# Shaping a nanobody against a CHRD domain-containing protein

The target is a CHRD domain-containing protein from a Solirubrobacterales bacterium: MPSRTYSVKMTGKAETPTGAPNGSASAVVTLHGKTDQVCWRFKNLKGVTDPTYAHIHKGASGTSGNIVVALSTGLNFLTKGCVASSSTLIKAIEANPHSYYVNIHSKKYTGGAVRAQL

The binder, a nanobody, starts as: QVQLAESGGGLVQPGGSLRLSCSASGGAFSSYYMGWYRQAPGKQRELVASIITGEYASTNYADSVKGRFTISRDNVEKRVYLEMNNLKPEDTAVYYCNAFRGDRPYWGQGTQVTVSS

Here is the predicted structure of the unmutated complex.
């Protein structure tokens, strides 16, 4: 029952449509299968002005997908936290992580400022 | 156009219960994410509860409301509910419904909940 952790580099070029042209960030996403939690931490946000929300979406590289985890959901952007999820989703991500992506939205890039596949 | 409308607020005594309802139109109910937020005077709007629907359905709650509040979704009536039990004065706030359509958030106008003896 160990947790699974994904460390990824987020870019604006990874978003569809393309996000912030000079945007980047580091993300650490941890899946806790025993407690059904998803935890995250963002670091080194560059070129991401006025971040608003962060999510995990289901979608292959180059596609936009539905929200499957809401990470930062408040009006004040959260660079870290944990949220409840489902064992079904956690198992699905662990089985095929590259079909899921983490992103940060911003005031200017409402569809996503920076993104990385897991 | 996407429209969200909250109802069910009011004045209630401590320990009481209320059920908030959010109706969604203009495609808002097709959203995979819907949430309830609240804003007390002089404070910033905060997440109270959220629901993700579909294959990977889940709910999430702020620690301050766990065990007392329940979010639910009725696909037939196209509504999202917040059942609030054992209400406390600290729960006094305007409650807002939220949904994403595409990648944009949408908000209702809010419904006032006041918990006072």
């Amino acid at each position: 029952m160990p947790s699974r952790t994904y460390s990824v580099k987020m870019t604006g070029k990874a978003e569809t449509p393309t996000g912030a042209p000079n945007g980047s960030a580091s993300a650490v996403v941890t899946l806790h299968g025993k407690t059904d939690q998803v935890c995250w931490r963002f670091k080194n946000l560059k070129g991401v002005t006025d971040p608003t929300y962060a999510h995990i979406h289901k979608g292959a590289s180059g596609t936009s997908g539905n929200i499957v985890v809401a990470l930062s959901t408040g009006l004040n952007f959260l660079t870290k936290g944990c949220v409840a999820s489902s064992s079904t989703l956690i198992k699905a991500i662990e089985a095929n992580p590259h079909s899921y992506y983490v992103n940060i939205h911003s005031k200017k890039y409402t569809g996503g400022a920076v993104r990385a596949q897991l | 156009q996407v429209q969200l409308a909250e109802s069910g607020g009011g004045l209630v005594q401590p320990g009481g219960s209320l059920r908030l309802s959010c109706s969604a139109s203009g495609g808002a109910f097709s959203s995979y994410y819907m949430g309830w937020y609240r804003q007390a005077p002089g404070k910033q709007r905060e997440l109270v509860a959220s629901i993700i629907t579909g294959e990977y359905a889940s709910t999430n709650y702020a620690d301050s409301v766990k065990g007392r509040f329940t979010i639910s979704r009725d696909n037939v009536e196209k509504r999202v509910y917040l059942e609030m039990n054992n209400l406390k004065p600290e729960d006094t706030a305007v409650y807002y419904c939220n949904a994403f359509r595409g990648d944009r958030p949408y908000w209702g106008q809010g419904t006032q909940v006041t918990v006072s003896s």

All structures and binding outcomes here are computed, not measured. Numbering runs sequentially along each chain.

The site mixes strands, loops and a helix. Initially, the binder's CDR1 meets target Asn66, Ala70 and Thr73. CDR2 covers target Val68, Val69 and helical Thr88, Leu89 and Ala92, while CDR3 reaches Tyr53, His55, Ile67, Thr110 and Gly111. Every replacement is in the binder.

## p.Tyr32Trp

What does a larger ring do in CDR1? Predicted affinity is higher, making this the working design. Tyrosine rests against target Asn66; tryptophan also reaches Val68, plausibly burying more hydrophobic surface. Binder Glu55 gains a salt bridge to target Lys58.

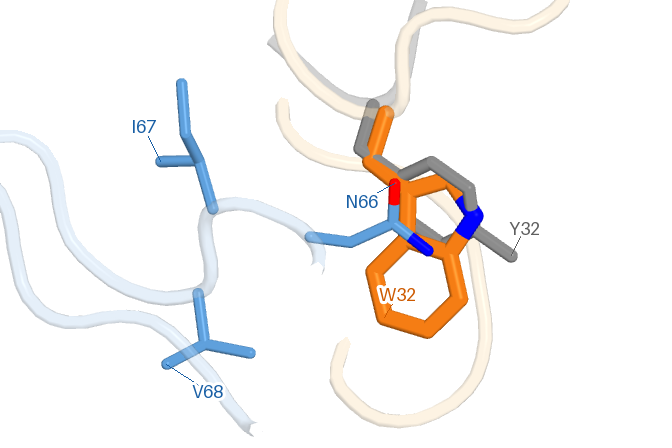
Close-up of p.Tyr32Trp by target Asn66, Ile67 and Val68, with the old side chain gray, the new orange and the target blue. Each close-up shows one of several predicted models, with close polar atoms joined by dashes; the discussion ignores those that don't recur across predictions.

## p.Trp32Tyr and p.Ile52Thr

What if tyrosine returns while CDR2 takes a threonine? Predicted affinity is far lower, with no reliable binding arrangement. Binder Ile52 had covered target Val68 and Val69, which a smaller, polar residue may suit poorly.

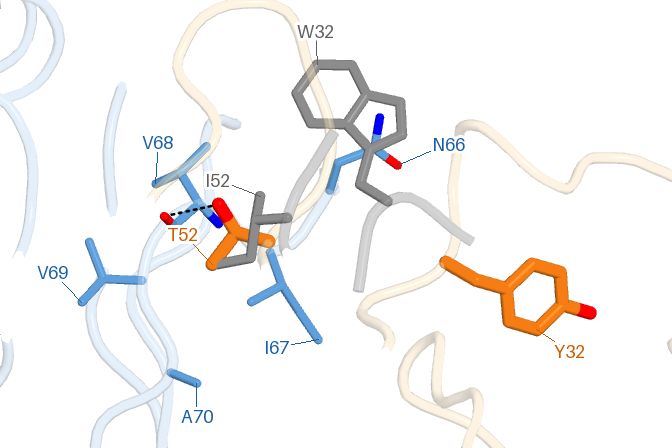
Close-up of p.Ile52Thr and p.Trp32Tyr with target Asn66 through Ala70.

## p.Trp32Tyr and p.Ile52Tyr

And with tyrosine at both positions? Again predicted affinity is much lower and the binder's placement uncertain. The starting design accommodates Tyr32, so suspicion falls on position 52, where a ring may crowd the target's valines.

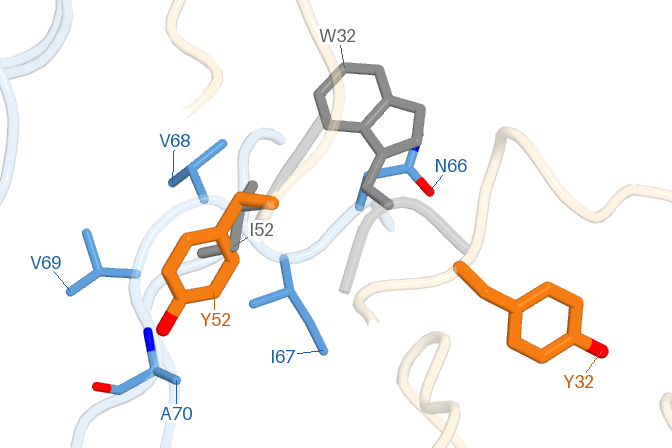
Close-up of p.Ile52Tyr and p.Trp32Tyr, overlaid on the earlier pose, with target Asn66 through Ala70.

## p.Tyr56Phe and p.Asp103Asn

How does the binder fare without a CDR2 hydroxyl and a CDR3 charge? The pair gives higher predicted affinity and joins the working design. Binder Phe56 keeps tyrosine's contacts with target Thr88, Leu89 and Ala92 and adds Val68, a largely nonpolar setting.

Binder Asp103 lay against target His105 and Gly111. Asparagine hydrogen-bonds to target Glu15, His57, Ser64, Tyr101 and the Gly111 backbone. Its amide can donate hydrogen bonds, whereas aspartate would tend to repel Glu15. Either replacement, or both, could account for the gain.

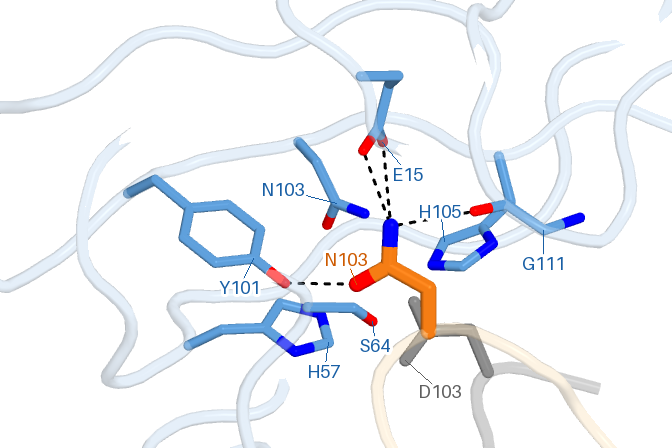
Close-up of p.Asp103Asn among target Glu15, His57, Ser64, Tyr101 and Gly111.

## p.Phe56Leu and p.Phe100Ile

What happens when two rings become aliphatic? Predicted affinity ends up far lower, and no convincing pose emerges. Binder Phe56 had faced the helix, and binder Phe100 had nestled against target Tyr53, His55, Ile67 and His105. Smaller side chains may underfill both places.

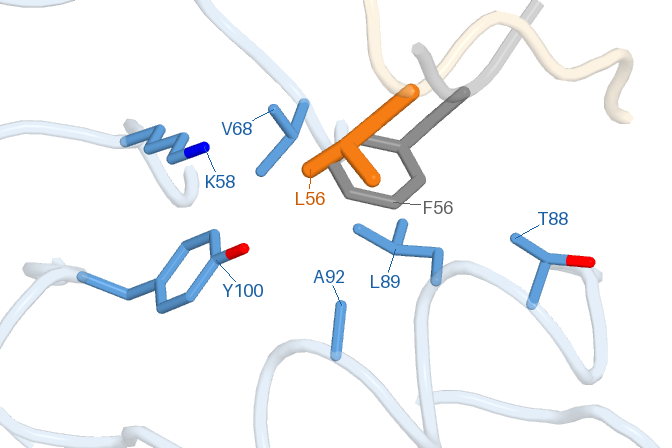
Close-up of p.Phe56Leu near target Val68, Thr88, Leu89 and Ala92.

## p.Phe56Leu

What does this leucine do alone? It leaves predicted affinity much lower. It touches target Leu89 and Tyr100 but gives up Val68, Thr88 and Ala92. Hydrophobicity seems insufficient without the ring's breadth.

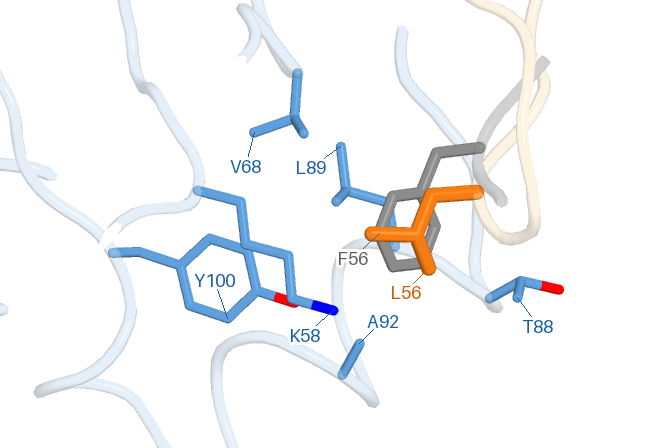
Close-up of p.Phe56Leu with target Val68, Thr88, Leu89, Ala92 and Tyr100.

## p.Ser30Gly and p.Phe100Pro

How do glycine in CDR1 and proline in CDR3 compare? Predicted affinity is lower by a wide margin. Neither holds a lasting target contact. Binder Ser30 only grazed target Asn66, so losing Phe100's packing among the target's aromatic residues is the likelier cause.

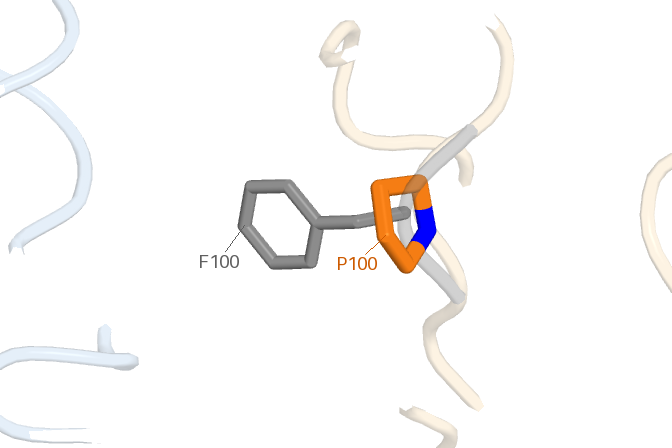
Close-up of p.Phe100Pro, with the earlier binder overlaid on the new pose.

## p.Tyr33Phe

Does this CDR1 hydroxyl matter? Predicted affinity is essentially unchanged, and the working design keeps tyrosine. Both rings lie against target Ile67, suggesting that the hydroxyl adds little.

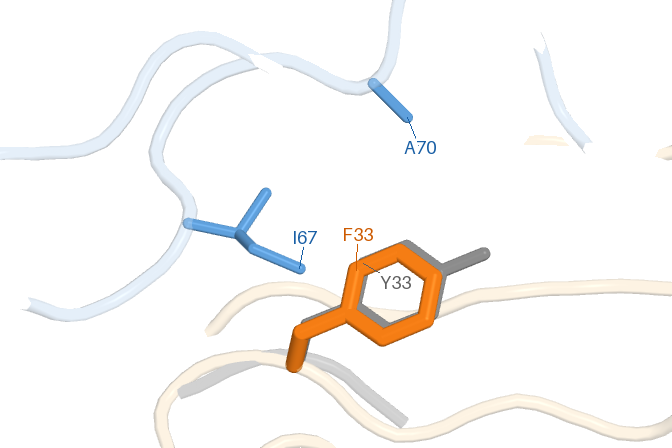
Close-up of p.Tyr33Phe beside target Ile67 and Ala70.

## p.Ala28Leu and p.Arg104Glu

What comes of a larger CDR1 residue and a CDR3 charge reversal? Lower predicted affinity follows. Position 28 makes no stable contact either way. Unlike arginine, binder Glu104 hydrogen-bonds to target Thr110 and the Gly111 backbone. However, binder Asn103 loses its backbone bond to target Ser64 and its packing against Tyr101, which may outweigh the new bonds.

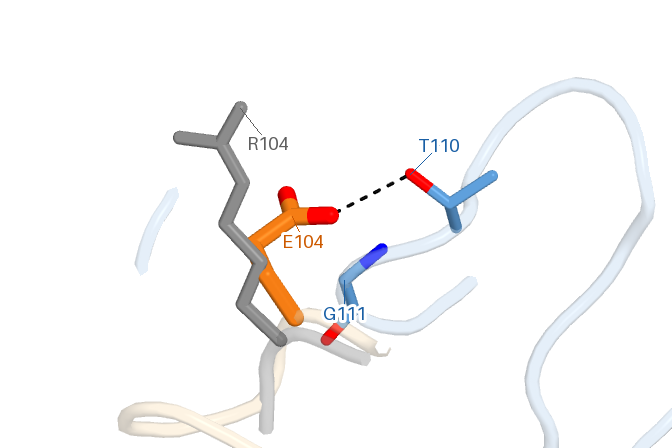
Close-up of p.Arg104Glu with target Thr110 and Gly111.

## p.Pro105Val

How does valine compare with this CDR3 proline? Predicted affinity is far lower. Proline sits against target Thr110, while valine merely brushes Tyr53. Binder Asn103 again loses those Ser64 and Tyr101 contacts, so proline's rigid backbone may help position the loop.

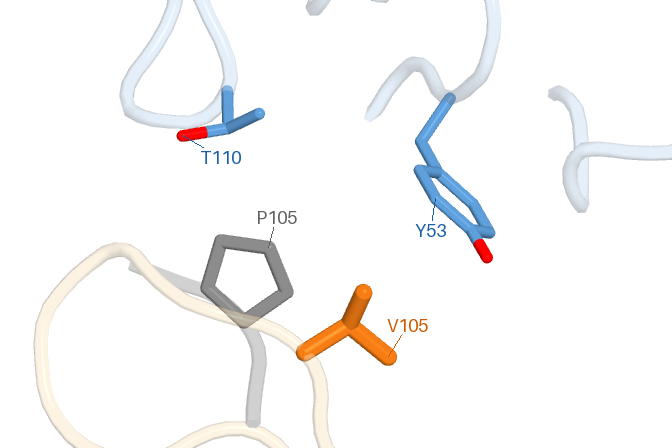
Close-up of p.Pro105Val with target Tyr53 and Thr110.

## p.Ile52Leu and p.Pro105Tyr

What about an isomer in CDR2 and an aromatic ring in CDR3? Together they give much lower predicted affinity. Binder Leu52 adds target Ile67 to its Val68 contact, and binder Tyr105 leaves Thr110 to pack against Tyr53 and hydrogen-bond with His55. But the binder shifts, and its Asn103 loses target Glu15. New contacts can come at the expense of existing ones.

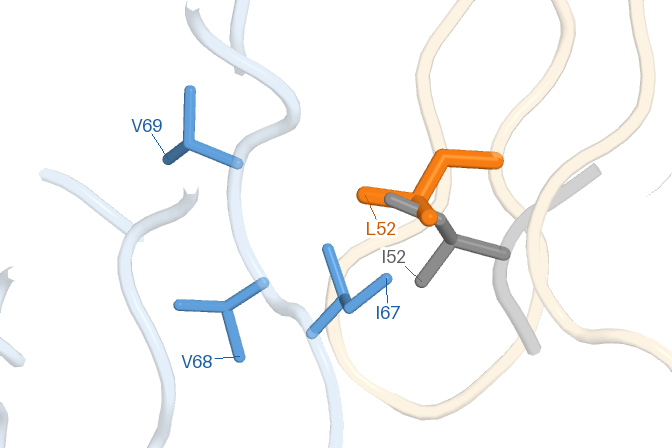
Close-up of p.Ile52Leu beside target Ile67, Val68 and Val69.

## p.Ala57Pro and p.Arg104Glu

How does the charge reversal fare alongside a CDR2 proline? Predicted affinity is higher, and both replacements enter the working design. Binder position 57 has no consistent target contact before or after, and Glu104 only skims target Thr110 and Gly111. Binder Gly102 gains a backbone hydrogen bond to target Asn66, while Trp32 loses Asn66 and Val68.

Proline may stiffen CDR2, but the contacts leave the gain largely unexplained, and neither replacement is tested alone.

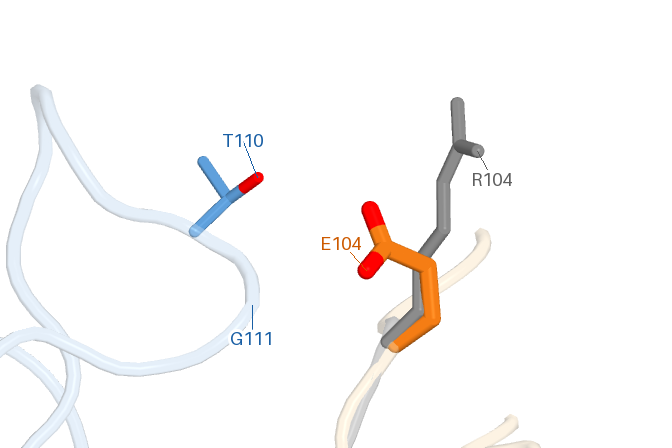
Close-up of p.Arg104Glu near target Thr110 and Gly111.

## p.Ile52Leu and p.Phe56Ile

What if both CDR2 positions are reshaped but stay hydrophobic? The predicted affinity is far lower. Binder Leu52 trades target Val68 for Ile67, and Ile56 keeps only a faint touch on target Thr88. Both leave Val68, suggesting that shape matters here.

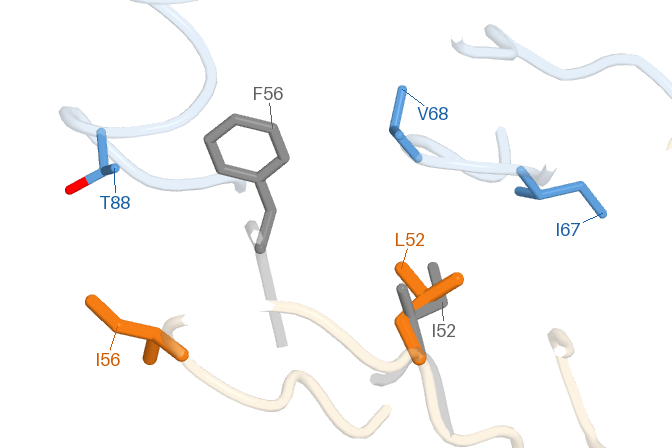
Close-up of p.Phe56Ile and p.Ile52Leu with target Ile67, Val68 and Thr88, the earlier binder overlaid on the new pose.

## p.Tyr33Leu and p.Pro105Met

How do flexible hydrophobic chains serve in CDR1 and CDR3? Predicted affinity comes out much lower. Binder Leu33 still meets target Ile67, but Met105 swaps target Thr110 for Tyr53. Binder Gly102 and Asn103 lose their bonds to target Asn66 and Glu15, respectively. This fits a structural role for proline, though leucine may contribute.

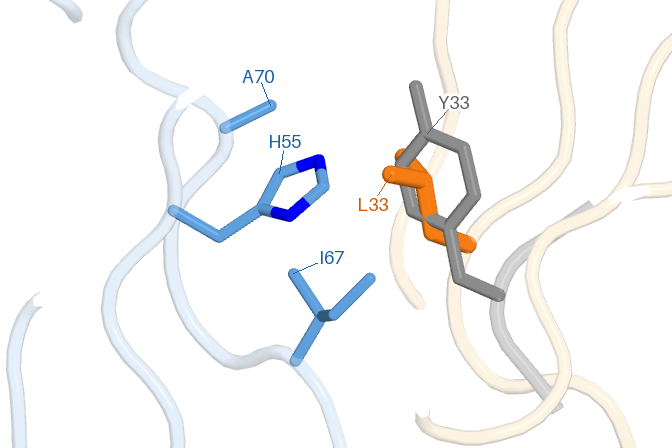
Close-up of p.Tyr33Leu with target His55, Ile67 and Ala70.

## p.Gly102Trp

What does bulk do in place of this CDR3 glycine? Predicted affinity is lower. Glycine's backbone bond to target Asn66 disappears, and tryptophan finds no persistent partner. Binder Asn103 also loses bonds to target Glu15 and Ser64, so the loop may need glycine's small size or backbone freedom.

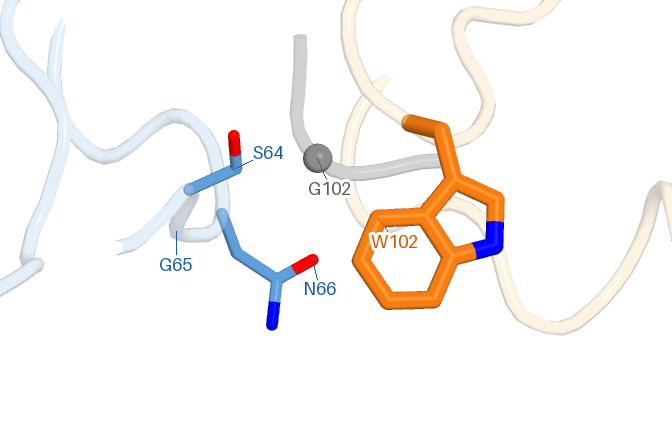
Close-up of p.Gly102Trp near target Ser64, Gly65 and Asn66.

## p.Phe56Ile and p.Phe100Leu

What about isoleucine and leucine for the two phenylalanines? Far lower predicted affinity results, without a dependable pose. As with the reverse pairing, aliphatic chains probably cannot match the rings' coverage of the target's helix and its Tyr53 and His55 patch.

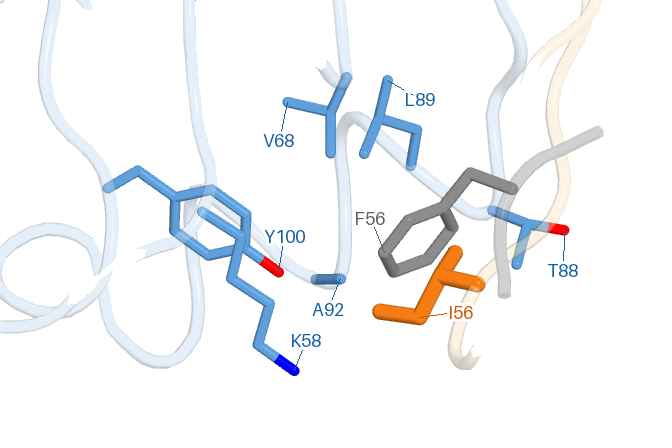
Close-up of p.Phe56Ile with target Val68, Thr88, Leu89 and Ala92.

## What this target wants from a binder

The best design carries p.Tyr32Trp, p.Tyr56Phe, p.Ala57Pro, p.Asp103Asn and p.Arg104Glu. Its modelled interface is confident, and its predicted affinity is far higher than at the start.

Its sequence is: QVQLAESGGGLVQPGGSLRLSCSASGGAFSSWYMGWYRQAPGKQRELVASIITGEFPSTNYADSVKGRFTISRDNVEKRVYLEMNNLKPEDTAVYYCNAFRGNEPYWGQGTQVTVSS

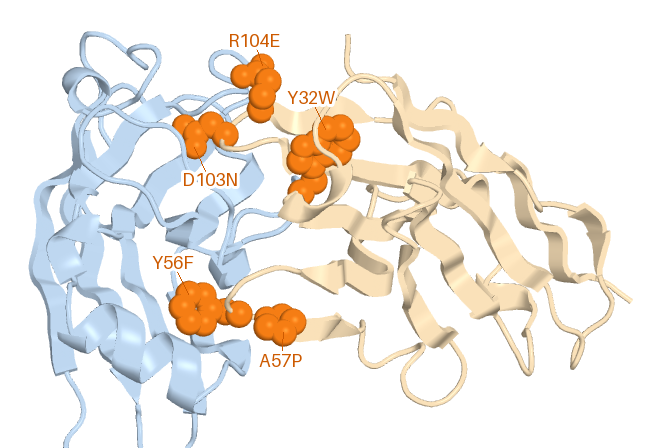
The final complex, with the target pale blue, the binder pale orange and the changed side chains as orange spheres.

The predictions favor an aromatic ring at binder position 56, spanning target Val68 and the helix, with binder Ile52 also against Val68. They favor binder Phe100 against target Tyr53, His55, Ile67 and His105, although positions 52 and 100 are never changed alone. At binder position 33, tyrosine or phenylalanine suits target Ile67.

Around this hydrophobic core, binder Glu55 pairs with target Lys58, and framework Tyr37 and Leu47 meet target Thr73. In CDR3, the predictions favor a small Gly102 bonding to target Asn66, a neutral Asn103 reaching target Glu15, Ser64, Tyr101 and Gly111, and a rigid Pro105 against target Thr110. Binder Trp32, Pro57 and Glu104 accompany predicted gains but make no firm final contacts.

The predictions argue against trading the two phenylalanines for aliphatic residues, reshaping Ile52, enlarging Gly102 or replacing Pro105, and against new contacts that cost binder Asn103 its hydrogen bonds.